The target was a bacterial protein containing a cyclic nucleotide-binding domain, and the binder was a helical miniprotein of 63 residues.

Target sequence: MVQVEGLETLLENHPFFEGFDADTLALLAGCGVNERFGPGDYVFHEGSDADKVYIVRHGTVSIEAKVPGLDRVSLQTLQEDDVLGWSSLVTPYRYTFDARAVSLLRVVSLDAACLRKKFEADHELGYLVLNRVVAMMAERLQAARLQMLDLYQPKGGQM

Starting binder: MSKKRRFELQLAILQVLLGAESSPEDRKKAEEVMKEYGLYDEKDGRYILTKEKIEEVDERYRQ

A model of the two together, with the target as the first chain:
């Protein structure tokens, strides 16, 4: 409870929450705790129950997939200004990739069940947060498609 | 659009973007919402997930 006050400030200063008012940040911070991971630690594993959203404060995370016949492959690197673990908000609530700390990693973790309850109790809050997530994901999808068009064809791991 | 419907639309979009392992039942529910708000191309059988179209739909139903 006492640590919630520090969490509001951390969220306020994170670019993902730009433009959110203080009441909204307080509600979100109520679902959160600070966490740290050491280099090489897994933040979450592919196929595990997705119970948290992670706001990166400092450090670097490798998003990795197992490729048949190969070691795990880094698909993407996330860092400050990034958020990961959004699959915790949609069914079947499972992580679909490994997330591994490349460096010392500091995050705010938001409990997904807590978030889902707050969104159901306050649909305007849910809309505000999810609209921001959707905008981010749509931009990432569009960028990935443009990269594929620049090479060969507009195909691959599309949504 | 009501606050609940706006929330449900965002959740459906996110379900499509992130719910690769979702059940056929959950996929169908999200698809029905996407069709209701014009984010599904019946002719091509695919979702319309461009930033521009999502924003257009969101603006149309914001009030």
């Amino acid at each position: 409870m006492v640590q919630v006050e520090g969490l509001e400030t951390l969220l306020e200063n994170h670019p993902f929450f730009e433009g959110f008012d203080a009441d909204t940040l307080a509600l979100l911070a109520g679902c959160g705790v600070n966490e740290r991971f050491g280099p090489g630690d897994y933040v979450f594993h592919e196929g595990s129950d997705a119970d948290k959203v992670y706001i990166v404060r400092h450090g670097t995370v490798s998003i990795e997939a197992k490729v048949p016949g190969l070691d795990r492959v880094s698909l993407q690197t996330l860092q400050e200004d990034d958020v990961l673990g959004w699959s915790s908000l949609v069914t079947p609530y499972r992580y679909t990739f490994d997330a591994r700390a490349v460096s010392l990693l500091r995050v705010v973790s938001l409990d997904a069940a807590c978030l889902r309850k707050k969104f159901e109790a306050d649909h305007e809050l849910g809309y505000l947060v999810l609209n921001r997530v959707v905008a981010m994901m749509a931009e990432r999808l569009q960028a990935a498609r443009l990269q594929m068009l620049d090479l060969y064809q507009p195909k691959g791991g599309q949504m | 659009m009501s606050k609940k419907r706006r929330f449900e639309l965002q959740l459906a979009i996110l379900q499509v973007l992130l719910g690769a392992e979702s059940s056929p039942e959950d996929r169908k529910k999200a698809e029905e919402v996407m069709k209701e708000y014009g984010l599904y191309d019946e002719k091509d059988g695919r979702y319309i997930l461009t930033k521009e179209k999502i924003e257009e739909v969101d603006e149309r139903y914001r009030q």

The site combined a largely hydrophobic helical surface of the target, including F119, Y127, L130, V134 and M137, with a neighbouring loop bearing V90 and T91. The binder's first helix lay across both, while its third reached the target's Y127, V134 and E139. All structures and effects on binding described here were computed, not measured. Each variant was made from the best design so far and compared with it.

The variant F7L+Q15D+E21V+K51D came out far behind the starting design in the prediction. It could not be placed reliably on the target. Originally, the binder's F7 had nestled among target residues F119, H123, G126 and L130, its Q15 had hydrogen-bonded to T91, and its K51 had formed a salt bridge with E139. Shrinking the ring, shortening the amide to an acid and reversing the charge could each have contributed.

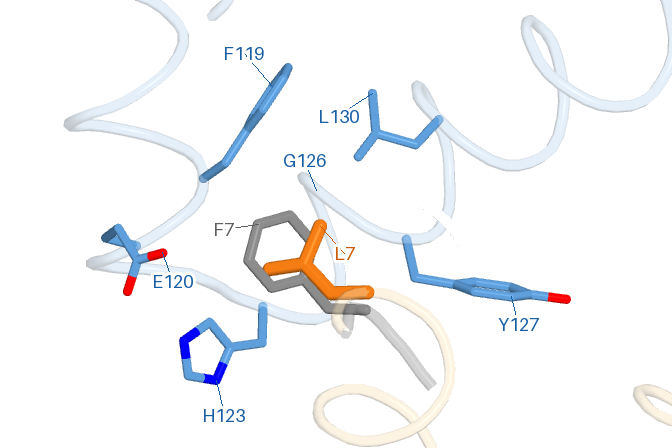
F7L near target F119, H123 and L130, with the variant laid onto the earlier pose, the old side chain gray, the new one orange and target residues blue. In every panel, a dashed line is a polar contact in that particular model; only those that persist from model to model count as bonds in the text.

Q10N+D26F+Y40D+Y47F was also much less likely to bind, by the model, and its binding geometry was uncertain. The binder's Q10 had touched target Y127 and L130 and hydrogen-bonded to N131, a reach that asparagine might lack. Phenylalanine could not reproduce the hydrogen bond from binder D26 to target T91. Neither replaced tyrosine had made a steady contact.

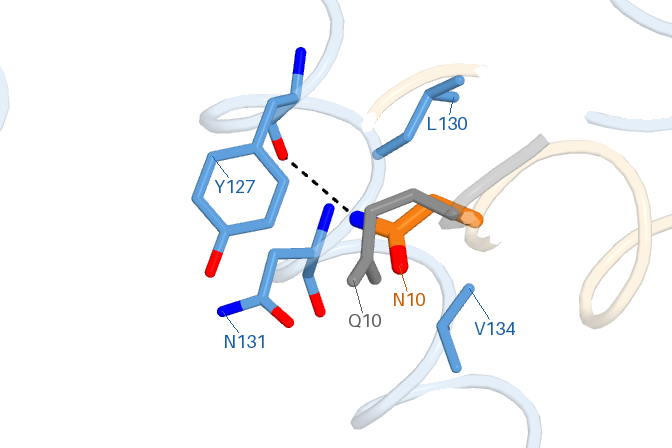
Q10N beside target Y127, L130, N131 and V134.

V16M left the prediction essentially unchanged and was not kept. Neither side chain at this first-helix position touched the target consistently. Elsewhere, binder L17 gained a contact with target A138 and binder L49 lost one with L141, to no evident net effect.

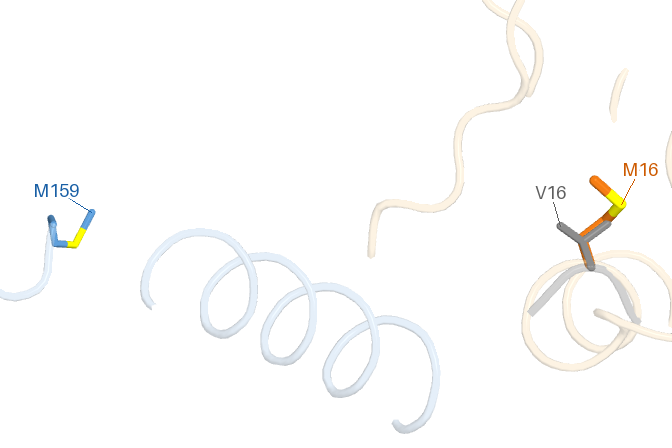
V16M shown with target M159.

F7L+L11A+I13E+L17M brought a large predicted loss, with no dependable model of the complex. All four positions belonged to the first helix's hydrophobic face, where binder L11 had met target L130, I13 had met V134, and L17 had met M137. Smaller side chains at 7 and 11 and a charge at 13 probably suited this nonpolar surface poorly.

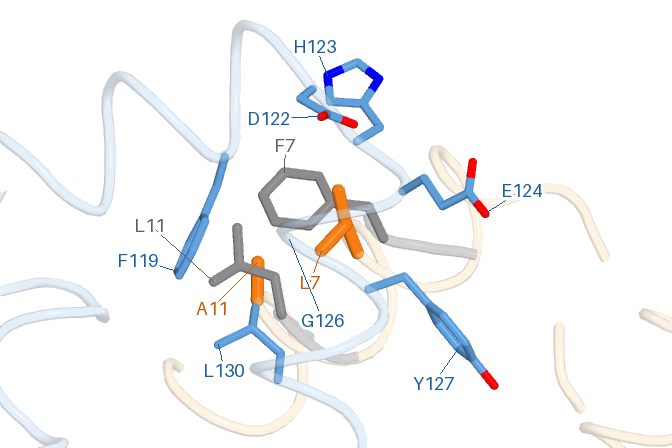
F7L and L11A near target F119, Y127 and L130, with the variant laid onto the earlier pose.

F7A+G19A+S22A+D58H was far inferior by the score, and its position on the target was unresolved. Alanine removed the ring at binder position 7, while histidine displaced the aspartate that had hydrogen-bonded to target Y127. The binder's G19 and S22 had only grazed the target loop, making the other two replacements the likelier causes.

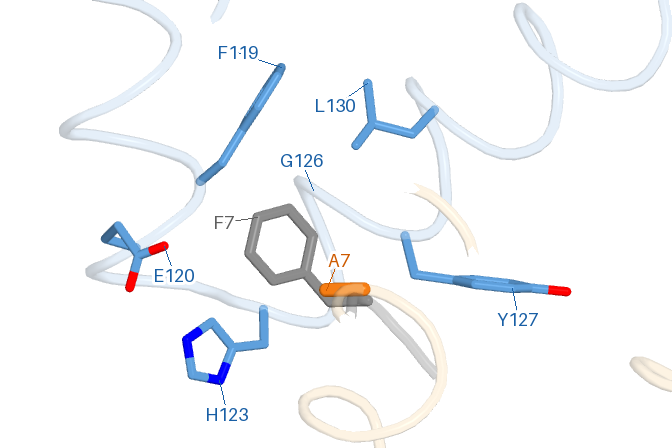
F7A near target F119, H123 and L130, with the variant laid onto the earlier pose.

F7Y+Q10T+S22Y+D26N fell well behind in the prediction. The binder's Y7 preserved the phenylalanine's contacts and added a hydrogen bond to target E120, its Y22 rested against P92, and its N26 still hydrogen-bonded to T91. The shorter T10, however, lost both the contact with target Y127 and the bond to N131. That was a plausible cost, although it was not tested separately.

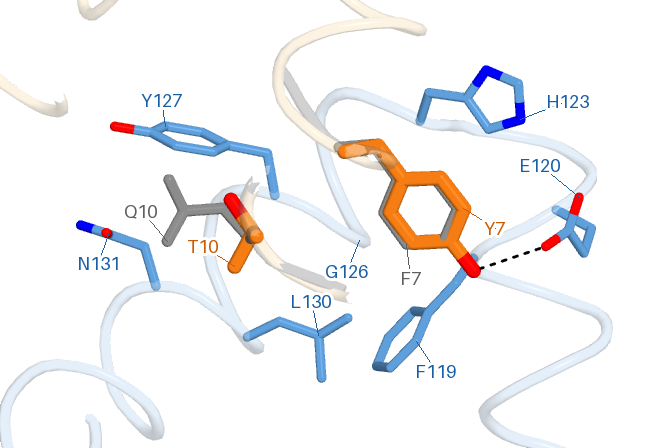
F7Y and Q10T among target F119, E120, Y127, L130 and N131.

K51E produced a large predicted loss. The lysine, in the binder's third helix, had paired with target E139, whereas the glutamate touched A138 instead. Binder L49 also left target L141, but that had happened harmlessly with V16M. The likelier explanation was electrostatic, since an attraction had been exchanged for two neighbouring negative charges.

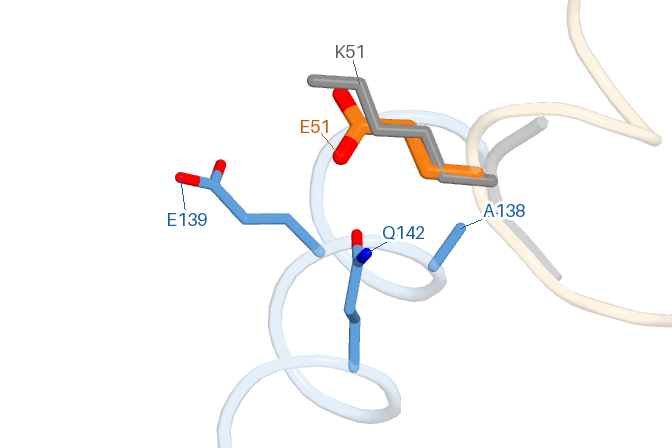
K51E beside target A138, E139 and Q142.

A20M was superior by the score and became the best design so far. Alanine, in the loop after the binder's first helix, had made no steady contact. Methionine reached target S87, V90, P92 and T96, while binder D26 loosened its contact with T91. The long, flexible, nonpolar side chain apparently extended the interface onto surface that a methyl group could not reach.

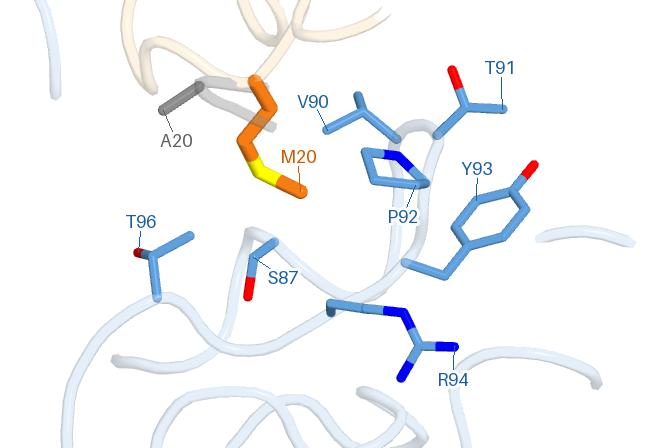
A20M against target S87, V90, P92 and T96.

On this new background, R6M+Q10E+Q15R+K51I was much less likely to bind, by the model. The binder lost salt bridges from R6 to target E124 and from K51 to E139. Its E10 made no hydrogen bond to target N131, and its R15 kept the bonds to T91 but left V90. New contacts, including binder I51 with target A135 and binder L18 with M137, evidently did not compensate.

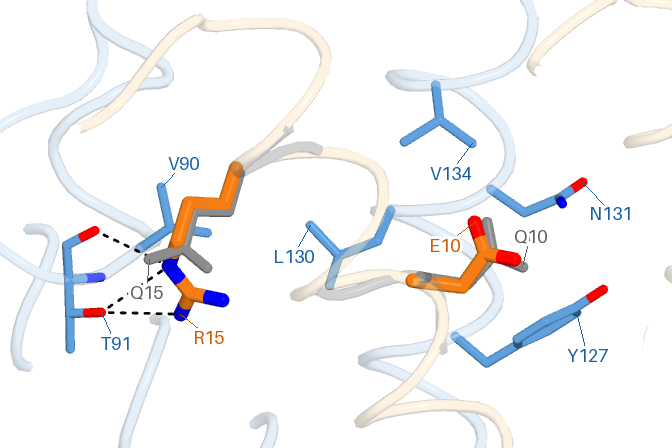
Q10E and Q15R with target V90, T91, Y127 and N131.

R6P+L17P+M20F+K51H was markedly inferior by the score and gave no trustworthy arrangement on the target. Proline lacks the backbone NH that a helix needs, so two of them probably distorted the binder's first helix, where L17 had covered target V134 and M137. The same salt bridges were at stake again, and any effect of phenylalanine at 20 could not be separated.

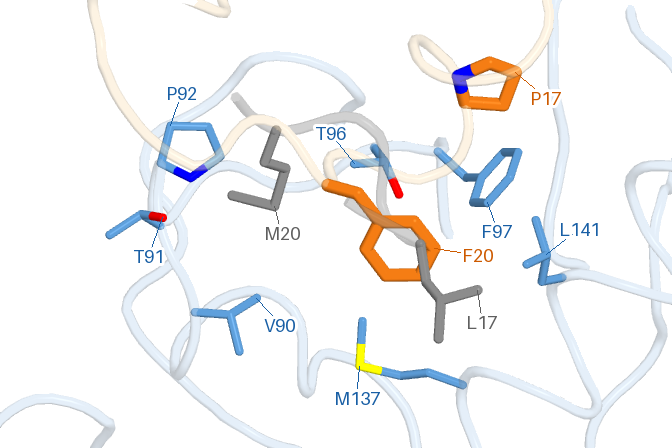
M20F and L17P near target V90, P92, M137 and L141.

F7Y alone was about level with the best design so far in the prediction and was not adopted. Tyrosine again occupied the pocket formed by target F119, H123, G126 and L130 and hydrogen-bonded to E120. An exposed hydrogen bond competes with water, which may explain why it added little. The result also suggested that F7Y had not caused the loss in its earlier combination.

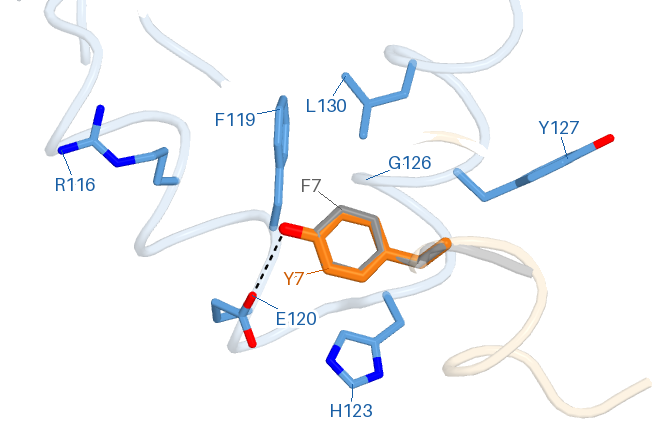
F7Y among target F119, E120, H123, G126 and L130.

With Q10A+Q15K+L18Q+M20Y, the predicted loss was large and the docking uncertain. Binder positions 10 and 15 gave up the amides that had bonded to target N131 and T91. A polar glutamine replaced binder L18, which had lain against target W86 and S87, and a rigid ring replaced the adaptable M20. Any of these could have unsettled the interface.

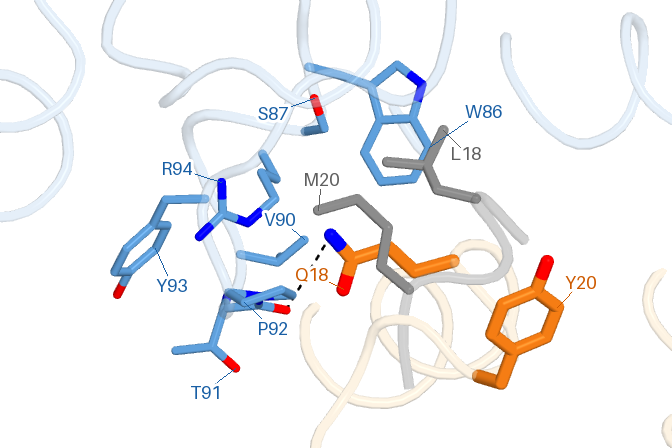
L18Q and M20Y near target W86, S87, V90 and P92.

K4Q+F7Q+L17F+L49S came out far behind in the prediction, without a well-defined complex. Glutamine put a polar group where the binder's F7 ring had been, and phenylalanine at 17 might have crowded target V134 and M137. The contacts of binder K4 with target H123 and of binder L49 with L141 were more peripheral.

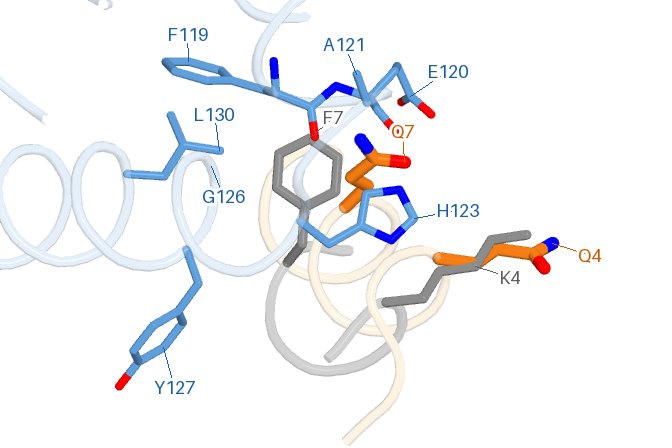
F7Q and K4Q near target F119 and H123, with the variant laid onto the earlier pose.

The model rated L49Q+K51R+E52R+I54R much less likely to bind and could not settle its placement. Arginine preserved the charge at binder position 51, but at 54 it replaced an isoleucine that had rested on target V134. Burying a charge there, and clustering three arginines on the third helix, were both possible penalties.

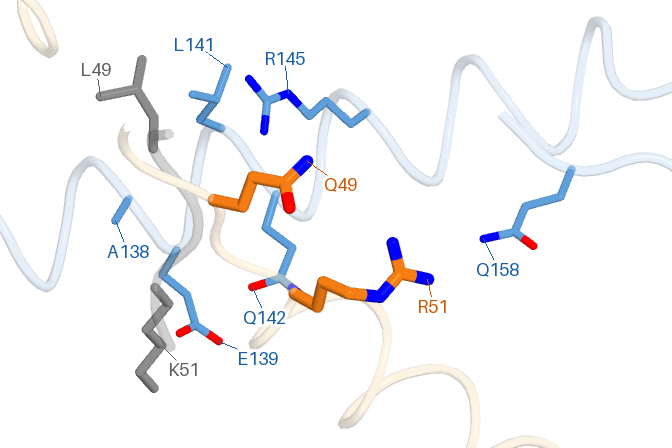
K51R and L49Q near target E139, L141 and Q142, with the variant laid onto the earlier pose.

K4I+I13F+M20H+R62F proved greatly inferior by the score, again with no reliable binding geometry. Histidine was shorter and more polar than the binder's M20, and phenylalanine was bulkier than its I13, which had fitted against target V134. Binder K4 had touched target H123, and R62 had only brushed Y127, so the two central replacements seemed the stronger suspects.

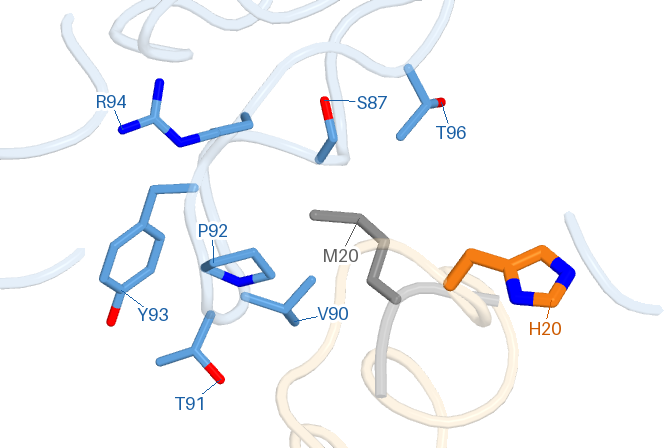
M20H near target S87, V90, P92 and T96, with the variant laid onto the earlier pose.

K4R+F7L+Q10F+D26S gave a large predicted loss and an ill-defined complex. The binder's ring at 7 was removed once more, and phenylalanine at 10 could not hydrogen-bond to target N131. K4R was conservative, and binder D26 now scarcely met target T91. Because every variant containing F7L had fared badly, this result said little about an aromatic residue at 10.

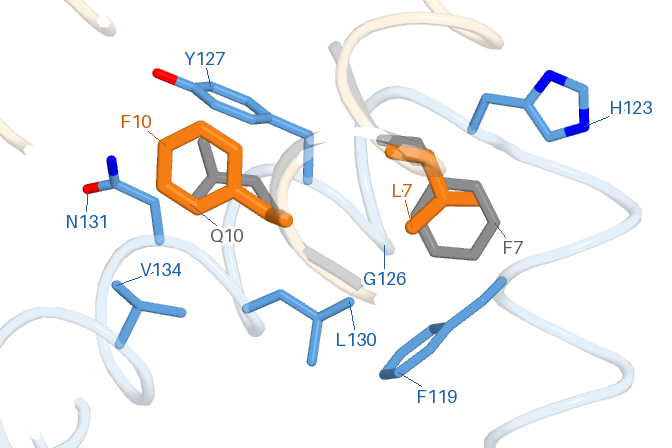
F7L and Q10F among target F119, H123, Y127, L130 and N131.

Q15A was inferior by the score, though less severely. The binder's glutamine had leaned on target V90 and hydrogen-bonded to both the backbone and side chain of T91, whereas alanine only skimmed V90. A new hydrogen bond from binder R6 to target Y127 did not make up the difference. The glutamine therefore appeared to help fasten the first helix to the target loop.

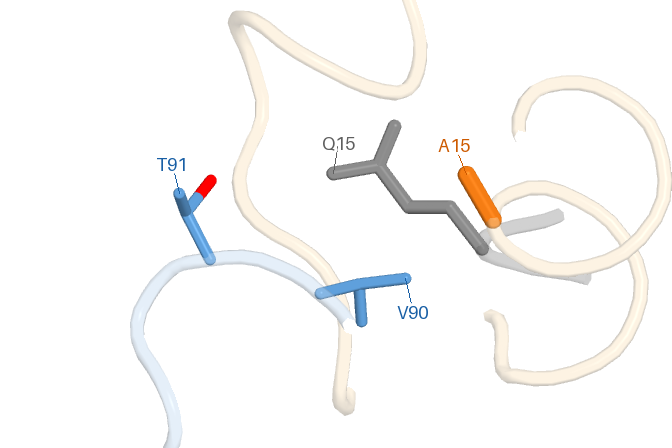
Q15A beside target V90 and T91.

F7Y+Q10W+K29E+V33M came out ahead in the prediction and was carried forward. The binder's W10 gave up the hydrogen bond to target N131 but spread across Y127, L130, N131 and V134, while its Y7 bonded to E120. Binder L18 gained target M137, E52 hydrogen-bonded to Q142, and K51 lay against A138, while L49 left L141. Since F7Y alone had been neutral and positions 29 and 33 made no steady contact, the broad tryptophan ring was the likeliest source of the gain. It was never isolated, however, and the second-helix replacements could have acted through the fold.

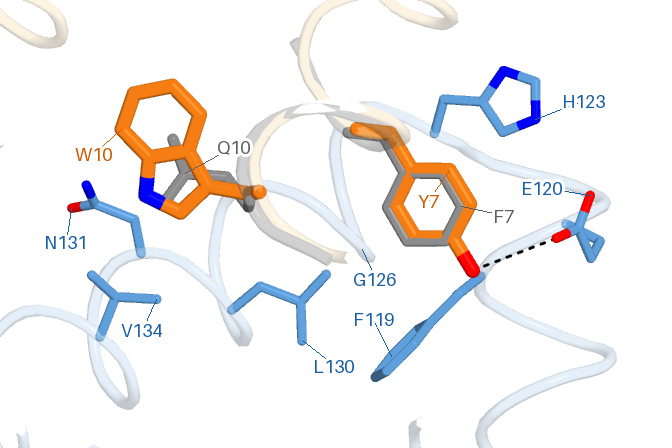
F7Y and Q10W among target F119, E120, L130, N131 and V134.

The best design overall was thus F7Y+Q10W+A20M+K29E+V33M. It was far superior to the starting design by the score, and its interface was modelled with confidence.

Final binder: MSKKRRYELWLAILQVLLGMESSPEDRKEAEEMMKEYGLYDEKDGRYILTKEKIEEVDERYRQ

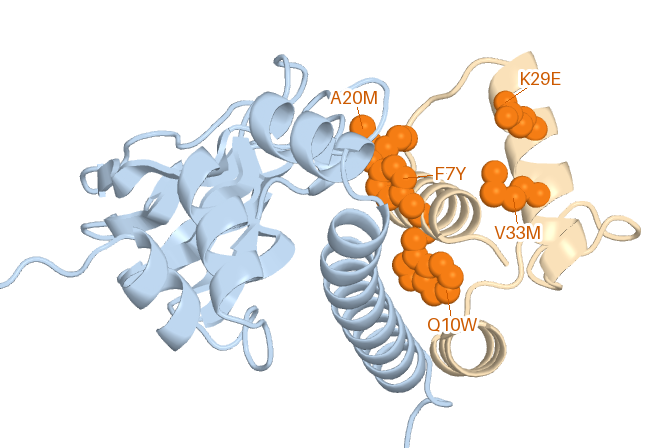
The final complex, with the target pale blue, the binder pale orange and side chains that differ from the start as orange spheres.

For this target, the predictions favoured an unbroken first helix with a broad hydrophobic face. Binder position 7 accepted phenylalanine or tyrosine beside target F119 and H123, and the best design placed tryptophan at 10, over Y127, L130 and V134. The binder's L11, I13, L14, L17, L18 and I54 completed the nonpolar surface. At the target loop, the predictions favoured glutamine at 15, bonded to T91, and methionine at 20, against V90 and P92, each supported by a single replacement. Around the edge, binder R6 paired with target E124, and binder D58 hydrogen-bonded to Y127 and N131.

The clearest thing to avoid was an acid at binder position 51, near target E139. Lysine remained there, although its salt bridge was absent from the final model, suggesting that avoiding repulsion mattered more than the pairing itself. Nonaromatic residues at 7, short side chains at 10, charges on the hydrophobic face and prolines in the first helix all accompanied large predicted losses, but only in combinations, so their individual costs remained uncertain.